Nanobody Design Against a STAS/SEC14 Domain Protein

The surface this nanobody covers combines exposed loop backbone with a helical patch of hydrophobic and polar side chains. It belongs to a STAS/SEC14 domain-containing protein from Chloroflexota.

The target, possibly one domain of that protein: MEWKIEYLADEKLLYIKTKGVLTKEEANSMLRDVVQAMGKYACQKQLVDHRDTVFELTILEYYERPDINKEIGMPYTWKIAMVFKELTENTRFMETVFRNRGYNFRQFDDIDEARAWVLGE

The starting nanobody: EVQLVESGGGLVQPGGSLTLSCAASGSLSNVIQYAWYRQAPGKKRELVAGISSGDNTLYMDSVKGRFTISRDNAKNSVYLQMNSLRAEDTAVYYCAAQERERGIFGYWGQGTLVTVSS

This is the structural model for those sequences.
């Protein structure tokens, strides 16, 4: 499991690209790096590209994720577009859980649609 | 390879109870969780409840307090106890299993019909 973080200054957008198998502990570690980068660039928008990543999370781990993310430092002010190779029952559940907690979060299976959404108002 | 076979569906009156069973067979060592899903006519398939290998459970709000998911590792079986049934619980119920490193529920049963009707 690896990730790369790039700040796209012209768009004021943090781009995160991931690859591998994502577990609970790796999600925690990745978020710590993202929180640091969002703070460093004073950024409010992120595009998370998971198209080369498989999520190895249980339903309970998905349900708990927003609370864990809040503890790590994820504020409600972020706008998050997350891109998957395919939308599944698990990705739809994750979106619902985040949105029910009040986060501005959407999933996509098309990176161009995701980018347009996250950059728009 | 995992095979899942549901049973226990049927016709029941509102307020009644049913127990659904899901018999799992095949190579089960890589299964990290089981779930029950349901699909009513004309609607998308939706999660009902889940249980992990550590027996941690989760219930959707629509069934919380009325349904209980459990499992019996000796029988490789997963159960859904459904109490206080309502007309809106009418659906085909599916058992599903997810293996590690798959990211999805890759194995599904054929489903068992639950009809809640006067």
């Amino acid at each position: 499991m690896e990730w790369k973080i790039e700040y796209l200054a012209d768009e004021k957008l943090l781009y995160i690209k991931t690859k591998g198998v994502l577990t609970k502990e790796e999600a925690n570690s990745m978020l710590r790096d993202v929180v640091q980068a969002m703070g460093k660039y004073a950024c409010q928008k992120q595009l998370v590209d998971h198209r080369d990543t498989v999520f190895e999370l249980t339903i309970l781990e998905y349900y708990e994720r927003p609370d864990i993310n809040k503890e790590i430092g994820m504020p409600y002010t972020w706008k998050i577009a997350m891109v998957f190779k395919e939308l599944t029952e698990n990705t739809r559940f994750m979106e619902t859980v985040f949105r029910n907690r009040g986060y501005n979060f959407r999933q996509f299976d098309d990176i161009d649609e995701a980018r347009a959404w996250v950059l728009g108002e | 390879e995992v095979q899942l076979v549901e049973s226990g569906g049927g016709l029941v009156q509102p307020g009644g109870s049913l127990t659904l069973s899901c018999a799992a067979s095949g190579s089960l060592s890589n299964v990290i969780q089981y779930a029950w899903y349901r699909q009513a006519p004309g609607k998308k398939r939706e999660l009902v409840a889940g249980i992990s290998s550590g027996d941690n459970t989760l219930y959707m709000d629509s069934v919380k307090g009325r349904f209980t998911i459990s499992r019996d590792n000796a029988k490789n079986s997963v159960y859904l106890q459904m109490n206080s049934l309502r007309a809106e619980d009418t659906a085909v119920y599916y058992c599903a299993a997810q293996e590690r490193e798959r990211g999805i529920f890759g194995y599904w049963g054929q489903g068992t019909l639950v009809t809640v009707s006067s």

None of these binders has been made or assayed; their structures and binding effects are all predictions.

The site spans target loop residues T53 to T58 and T88, and helical residues I59, L60, Y62, Y63, E89, N90 and F93. Numbering is sequential along each chain and follows no antibody scheme. Each candidate carries edits to the template, the best binder so far, and is compared with it. The starting nanobody is the first template.

1. Problem: What does G50R+I104V do to the ranking? Solution: The candidate ranks worse and is set aside. Binder G50 in CDR2 grazes target I59, while I104 in CDR3 rests against target T88. The candidate has no reliable pose, so its contacts are unknown. Arginine may crowd the hydrophobic I59, but the two edits cannot be separated.

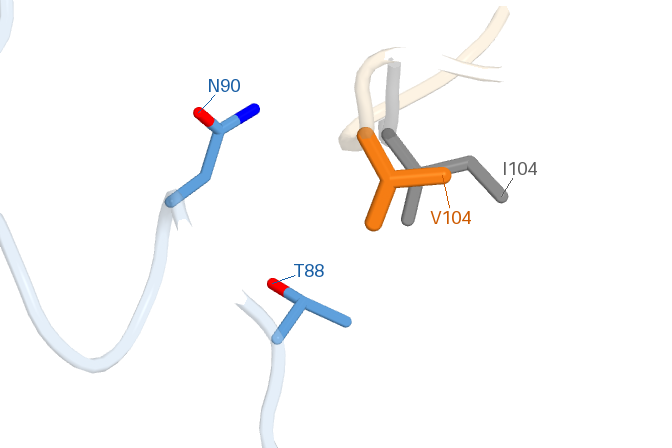
I104V overlaid on the template's pose near target T88 and N90, with the old side chain gray, the new one orange and target residues blue. In every panel, a dashed line is a polar contact in that particular model; the description keeps to bonds found in a majority of the models.

2. Problem: How does the CDR3 pair R100K+G103V fare? Solution: Predicted affinity falls, and the template stays. Binder R100 lies against target E56, and the G103 backbone hydrogen-bonds to target N90. Lysine keeps the charge but shortens the reach, and branched valine restricts the backbone. Either could matter, though the new arrangement is uncertain.

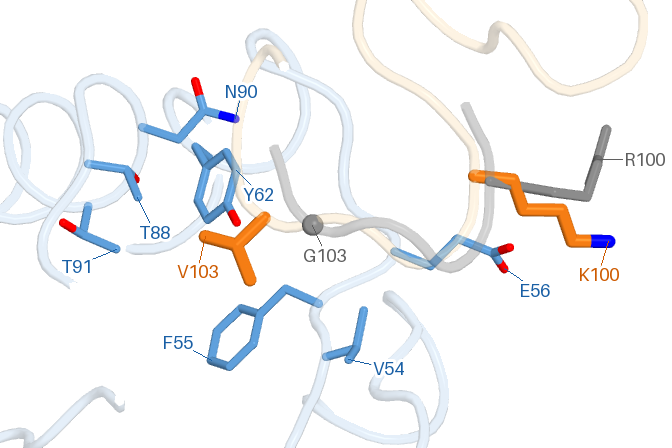
R100K+G103V with target residues including F55, E56 and N90.

3. Problem: What follows from Q33D+L58V? Solution: The pair underperforms in silico and is dropped. Binder Q33 in CDR1 hydrogen-bonds to the target backbone at L57 and I59, while L58 in CDR2 sits against target I59, L60, Y63 and F93. Both replacements are shorter and might fail to reach these partners, but no dependable pose confirms this.

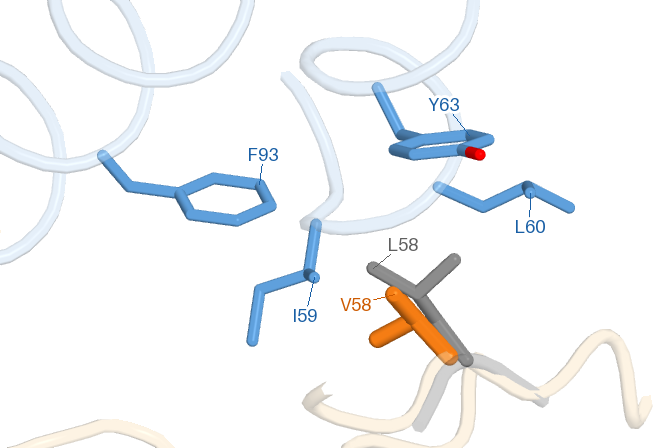
L58V overlaid on the template's pose beside target I59, L60, Y63 and F93.

4. Problem: How does Q33L compare with the template? Solution: It is computed to be unfavorable, so glutamine stays. Besides its hydrogen bonds, binder Q33 touches target T58 and I59. Leucine's placement is unresolved, but its side chain cannot form hydrogen bonds, which suggests that nonpolar contact alone is insufficient here.

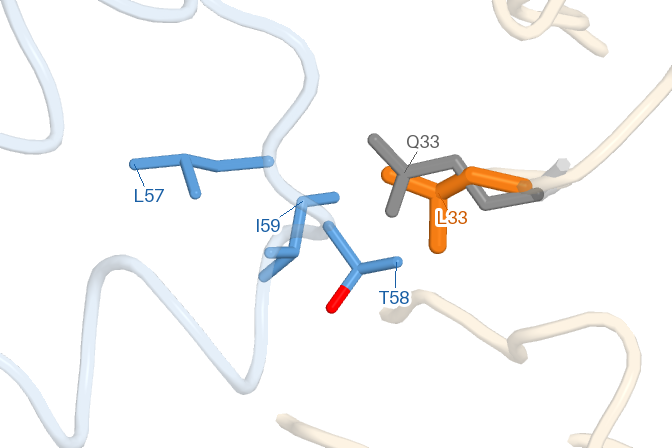
Q33L superimposed on the template's pose near target L57, T58 and I59.

5. Problem: What is the effect of L58K? Solution: This candidate ranks worse and is not kept. Binder L58 faces the aliphatic and aromatic side chains of target I59, L60, Y63 and F93. The new complex is uncertain, but burying lysine's charge against such a patch would probably be costly.

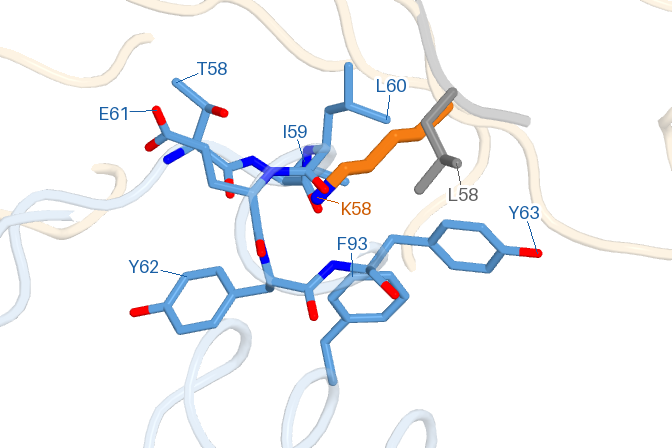
L58K on the template's pose, with target residues including I59, L60, Y63 and F93.

6. Problem: Where does the CDR1 edit I32T rank? Solution: It ranks worse, leaving the template unchanged. Binder I32 only brushes target E56, L57 and T58, and threonine cannot be placed with confidence. These light contacts do not explain the loss; isoleucine may instead help shape the loop that carries binder Q33.

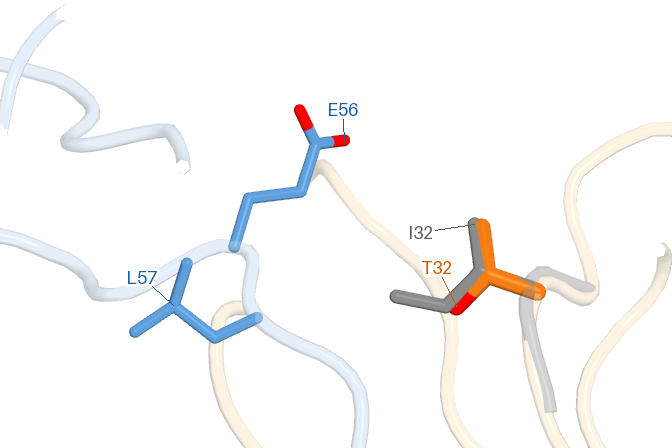
I32T overlaid on the template's pose beside target E56 and L57.

7. Problem: What happens with S52Q+L58I in CDR2? Solution: Predicted affinity falls, and neither edit is retained. Binder S52 touches target T58, and binder L58 covers the hydrophobic patch. Glutamine adds bulk, while isoleucine moves leucine's branch closer to the backbone. Either might spoil the fit, but there is no trustworthy pose to distinguish them.

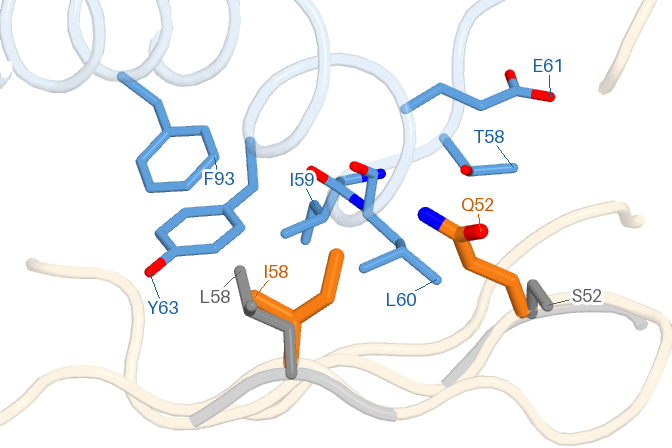
S52Q+L58I on the template's pose, with target residues including T58, I59, Y63 and F93.

8. Problem: How does E101L+F105L perform? Solution: It underperforms in silico and is discarded. In CDR3, E101 touches target V21 and bonds through its backbone to target E56, while F105 lies against target I59 and N90. The edits remove a charge and an aromatic ring together. With the new contacts unresolved, neither can be singled out.

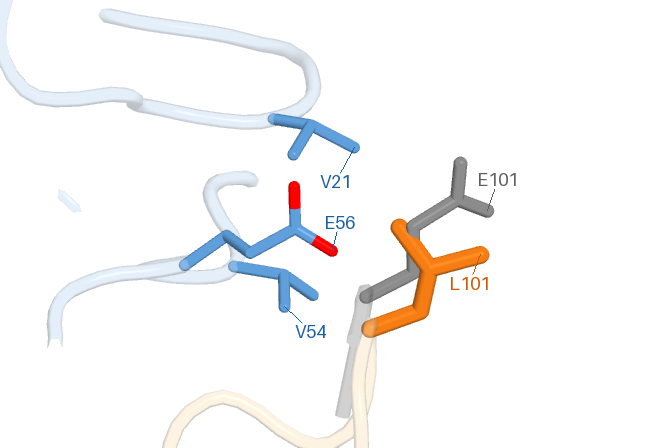
E101L with target V21, V54 and E56.

9. Problem: What does F105L do alone? Solution: The edit is computed to be unfavorable, so phenylalanine stays. Leucine is still hydrophobic but lacks the broad ring that meets target I59 and N90. Although no firm pose emerges, the result suggests that shape matters here. It leaves the effect of E101L open.

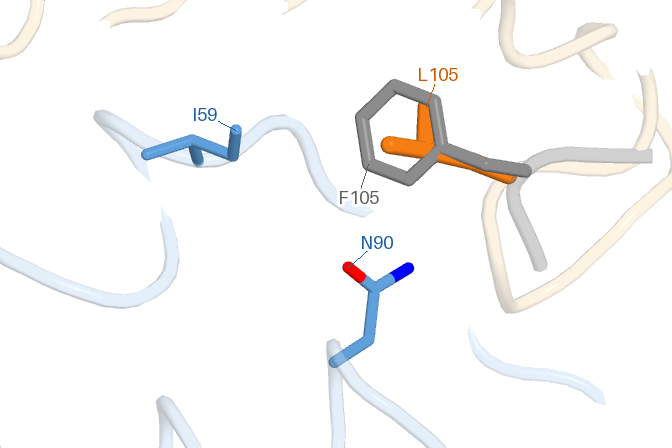
F105L superimposed on the template's pose near target I59 and N90.

10. Problem: What comes of I32D+F105T? Solution: The candidate ranks worse, and the template holds. Aspartate puts a charge where binder I32 skims the target loop around the acidic E56, and threonine removes the ring beside target I59 and N90. Repulsion and lost packing are both plausible, but the geometry is too uncertain to say.

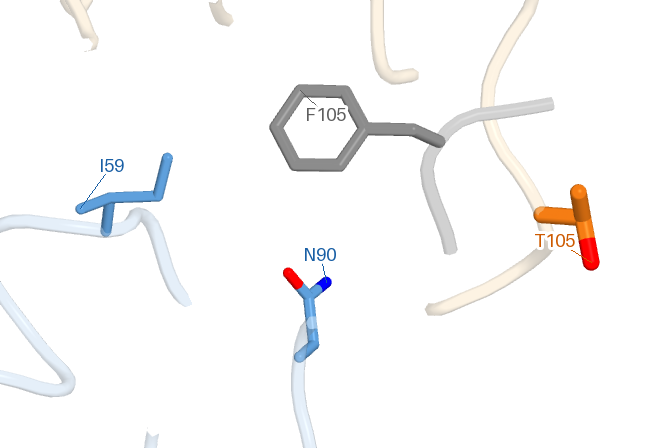
F105T overlaid on the template's pose beside target I59 and N90.

11. Problem: Which way does G103M+F105Y move predicted affinity? Solution: Predicted affinity falls, and both edits are left behind. The binder's G103 backbone and F105 ring both meet target N90. Enlarging the two residues could crowd this region, although the candidate cannot be positioned reliably enough to show it.

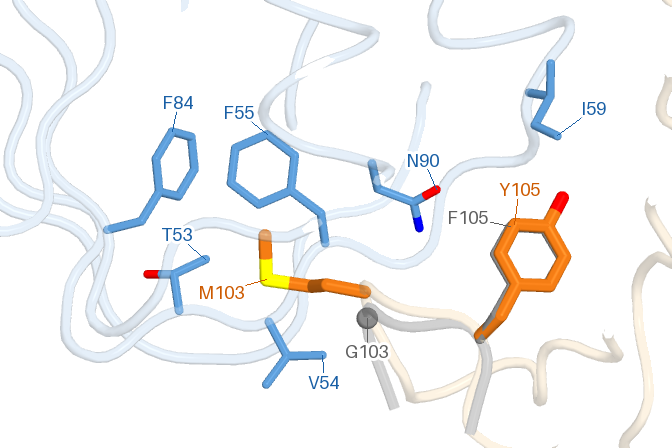
G103M+F105Y on the template's pose, with target residues including F55, I59 and N90.

12. Problem: How does Q33E fare? Solution: It underperforms in silico and is not adopted. Glutamate is about the size of glutamine, but it is charged and cannot donate a side-chain hydrogen bond. Its contacts are undetermined. Together with the leucine and aspartate candidates, it suggests that the target backbone at L57 and I59 favors a neutral amide.

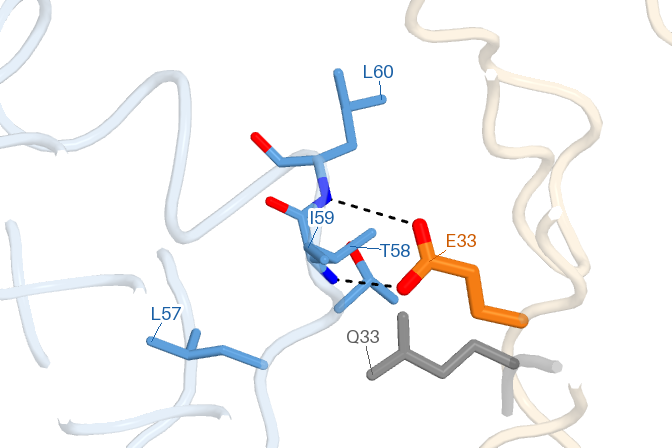
Q33E with target L57, T58, I59 and L60.

13. Problem: What does F105Y do by itself? Solution: It ranks worse, so the template keeps F105. Tyrosine preserves the ring that meets target I59 and N90 but adds a hydroxyl, which may lack room or a polar partner. No secure pose settles this, though the leucine and threonine candidates also fit a preference for a plain aromatic ring.

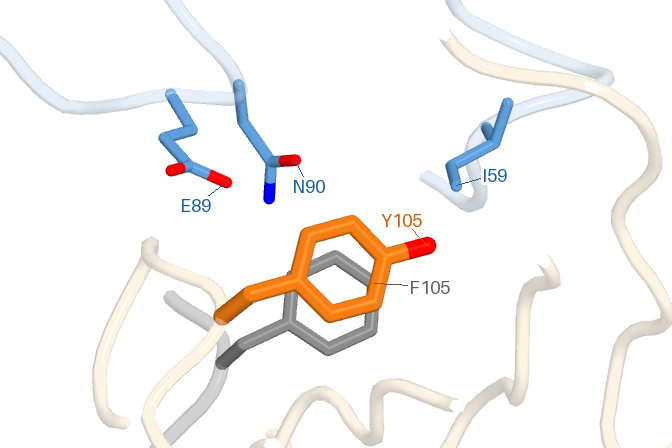
F105Y with target I59, E89 and N90.

14. Problem: What is the result of I32V? Solution: Predicted affinity falls, and isoleucine remains. Valine is hydrophobic but one carbon smaller, so polarity alone cannot account for the losses at this position. The candidate's pose is uncertain, and the faint original contacts with target E56, L57 and T58 offer no clear explanation.

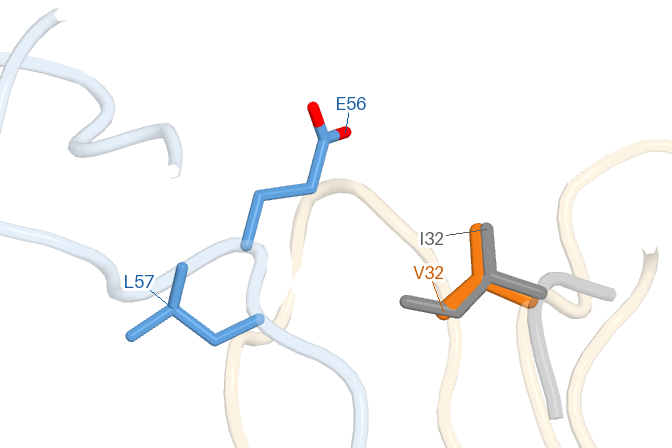
I32V with target E56 and L57.

15. Problem: How does E101Q+G103S compare? Solution: It ranks far better and becomes the template. Binder Q101 keeps the backbone hydrogen bond to target E56 but loses the contact with target V21. Binder S103 retains glycine's backbone bond to target N90, and now also nestles against target F55 and hydrogen-bonds to its backbone. Serine's small hydroxyl may anchor CDR3, while neutral glutamine may ease repulsion from E56. Neither edit is tried alone, so the gain belongs to the pair.

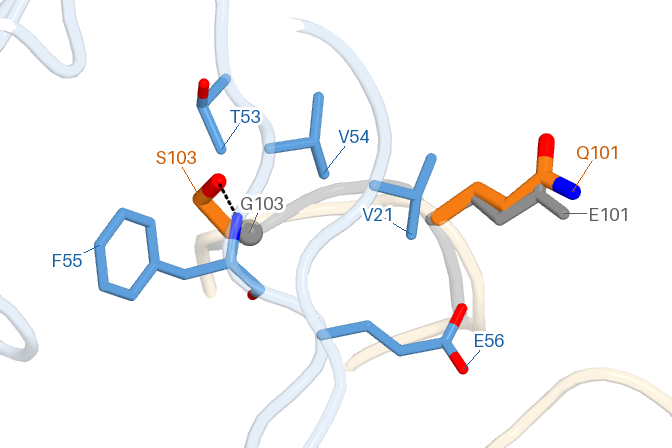
E101Q+G103S with target V21, T53, V54, F55 and E56.

16. Problem: What happens with L58V+S103H? Solution: The candidate ranks far worse, so the template keeps L58 and S103. Valine would reach less far toward target I59, L60, Y63 and F93, and histidine may be too bulky to reproduce serine's bond to the target F55 backbone. No reliable pose results, and either edit or both could be responsible.

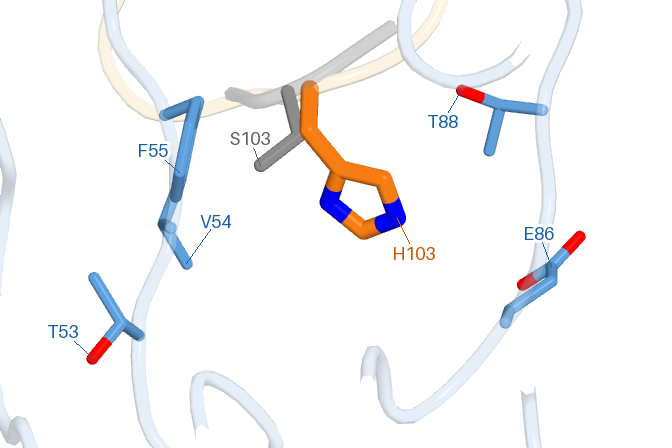
S103H with target T53, V54, F55, E86 and T88.

17. Problem: What is the effect of I104T? Solution: Predicted affinity rises, and the edit joins the template. Binder T104 rests against target T88 just as isoleucine does, so the contacts do not explain the gain. A smaller side chain with a hydroxyl may suit that polar neighbor. The earlier I104V comes paired with G50R and offers no clean comparison.

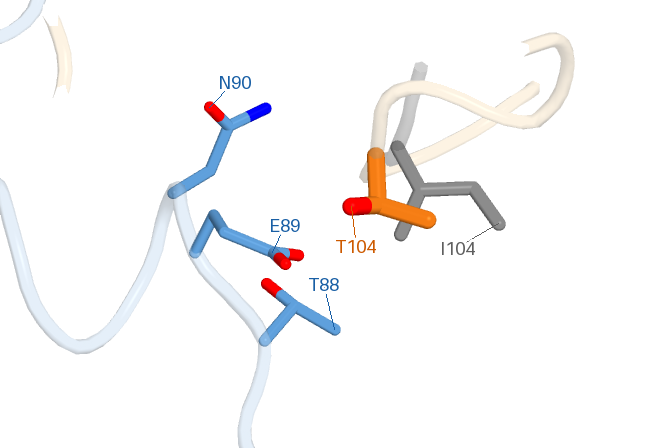
I104T with target T88, E89 and N90.

The best design overall carries E101Q+G103S+I104T. It ranks far better than the start, and its interface is predicted with confidence.

Its sequence: EVQLVESGGGLVQPGGSLTLSCAASGSLSNVIQYAWYRQAPGKKRELVAGISSGDNTLYMDSVKGRFTISRDNAKNSVYLQMNSLRAEDTAVYYCAAQERQRSTFGYWGQGTLVTVSS

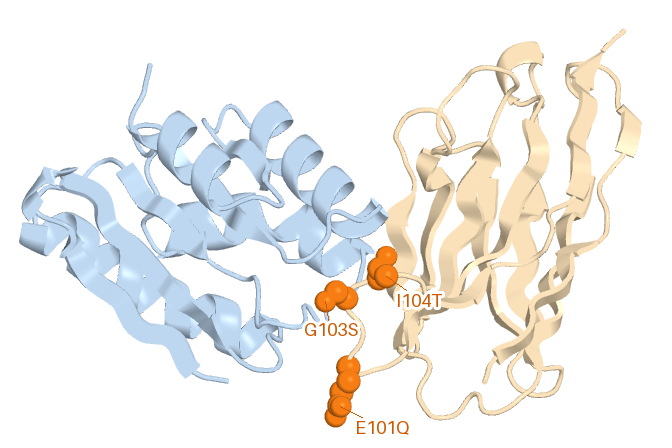
The whole final complex, with the target pale blue, the binder pale orange and the side chains that differ from the start as orange spheres.

What does this target want from a binder? On the helical patch, the predictions favor hydrophobic cover: binder L58 against target I59, L60, Y63 and F93, and binder F105 against target I59 and N90. Framework residues L47 and M60 add contact with target F93. Nearby, binder R45 forms a salt bridge with target E89, which also touches binder Y37 and W108, and binder Q98 hydrogen-bonds to target N90. Q98 and these framework positions are never varied, so their preferences are untested.

Along the target's exposed backbone, the predictions favor neutral polar side chains of suitable size. In the final model, binder Q33 bonds to the backbone of target I59, and binder S103 to that of target F55. That serine is favored together with binder Q101, and threonine is preferred to isoleucine at binder position 104.

The single edits argue against leucine or glutamate at binder position 33, lysine at 58, leucine or tyrosine at 105, and shrinking I32. Bulky residues at 50, 52 and 103 also look unfavorable, though that evidence comes only from paired edits. Even close chemical relatives are computed to be poor substitutes for binder I32, Q33 and F105.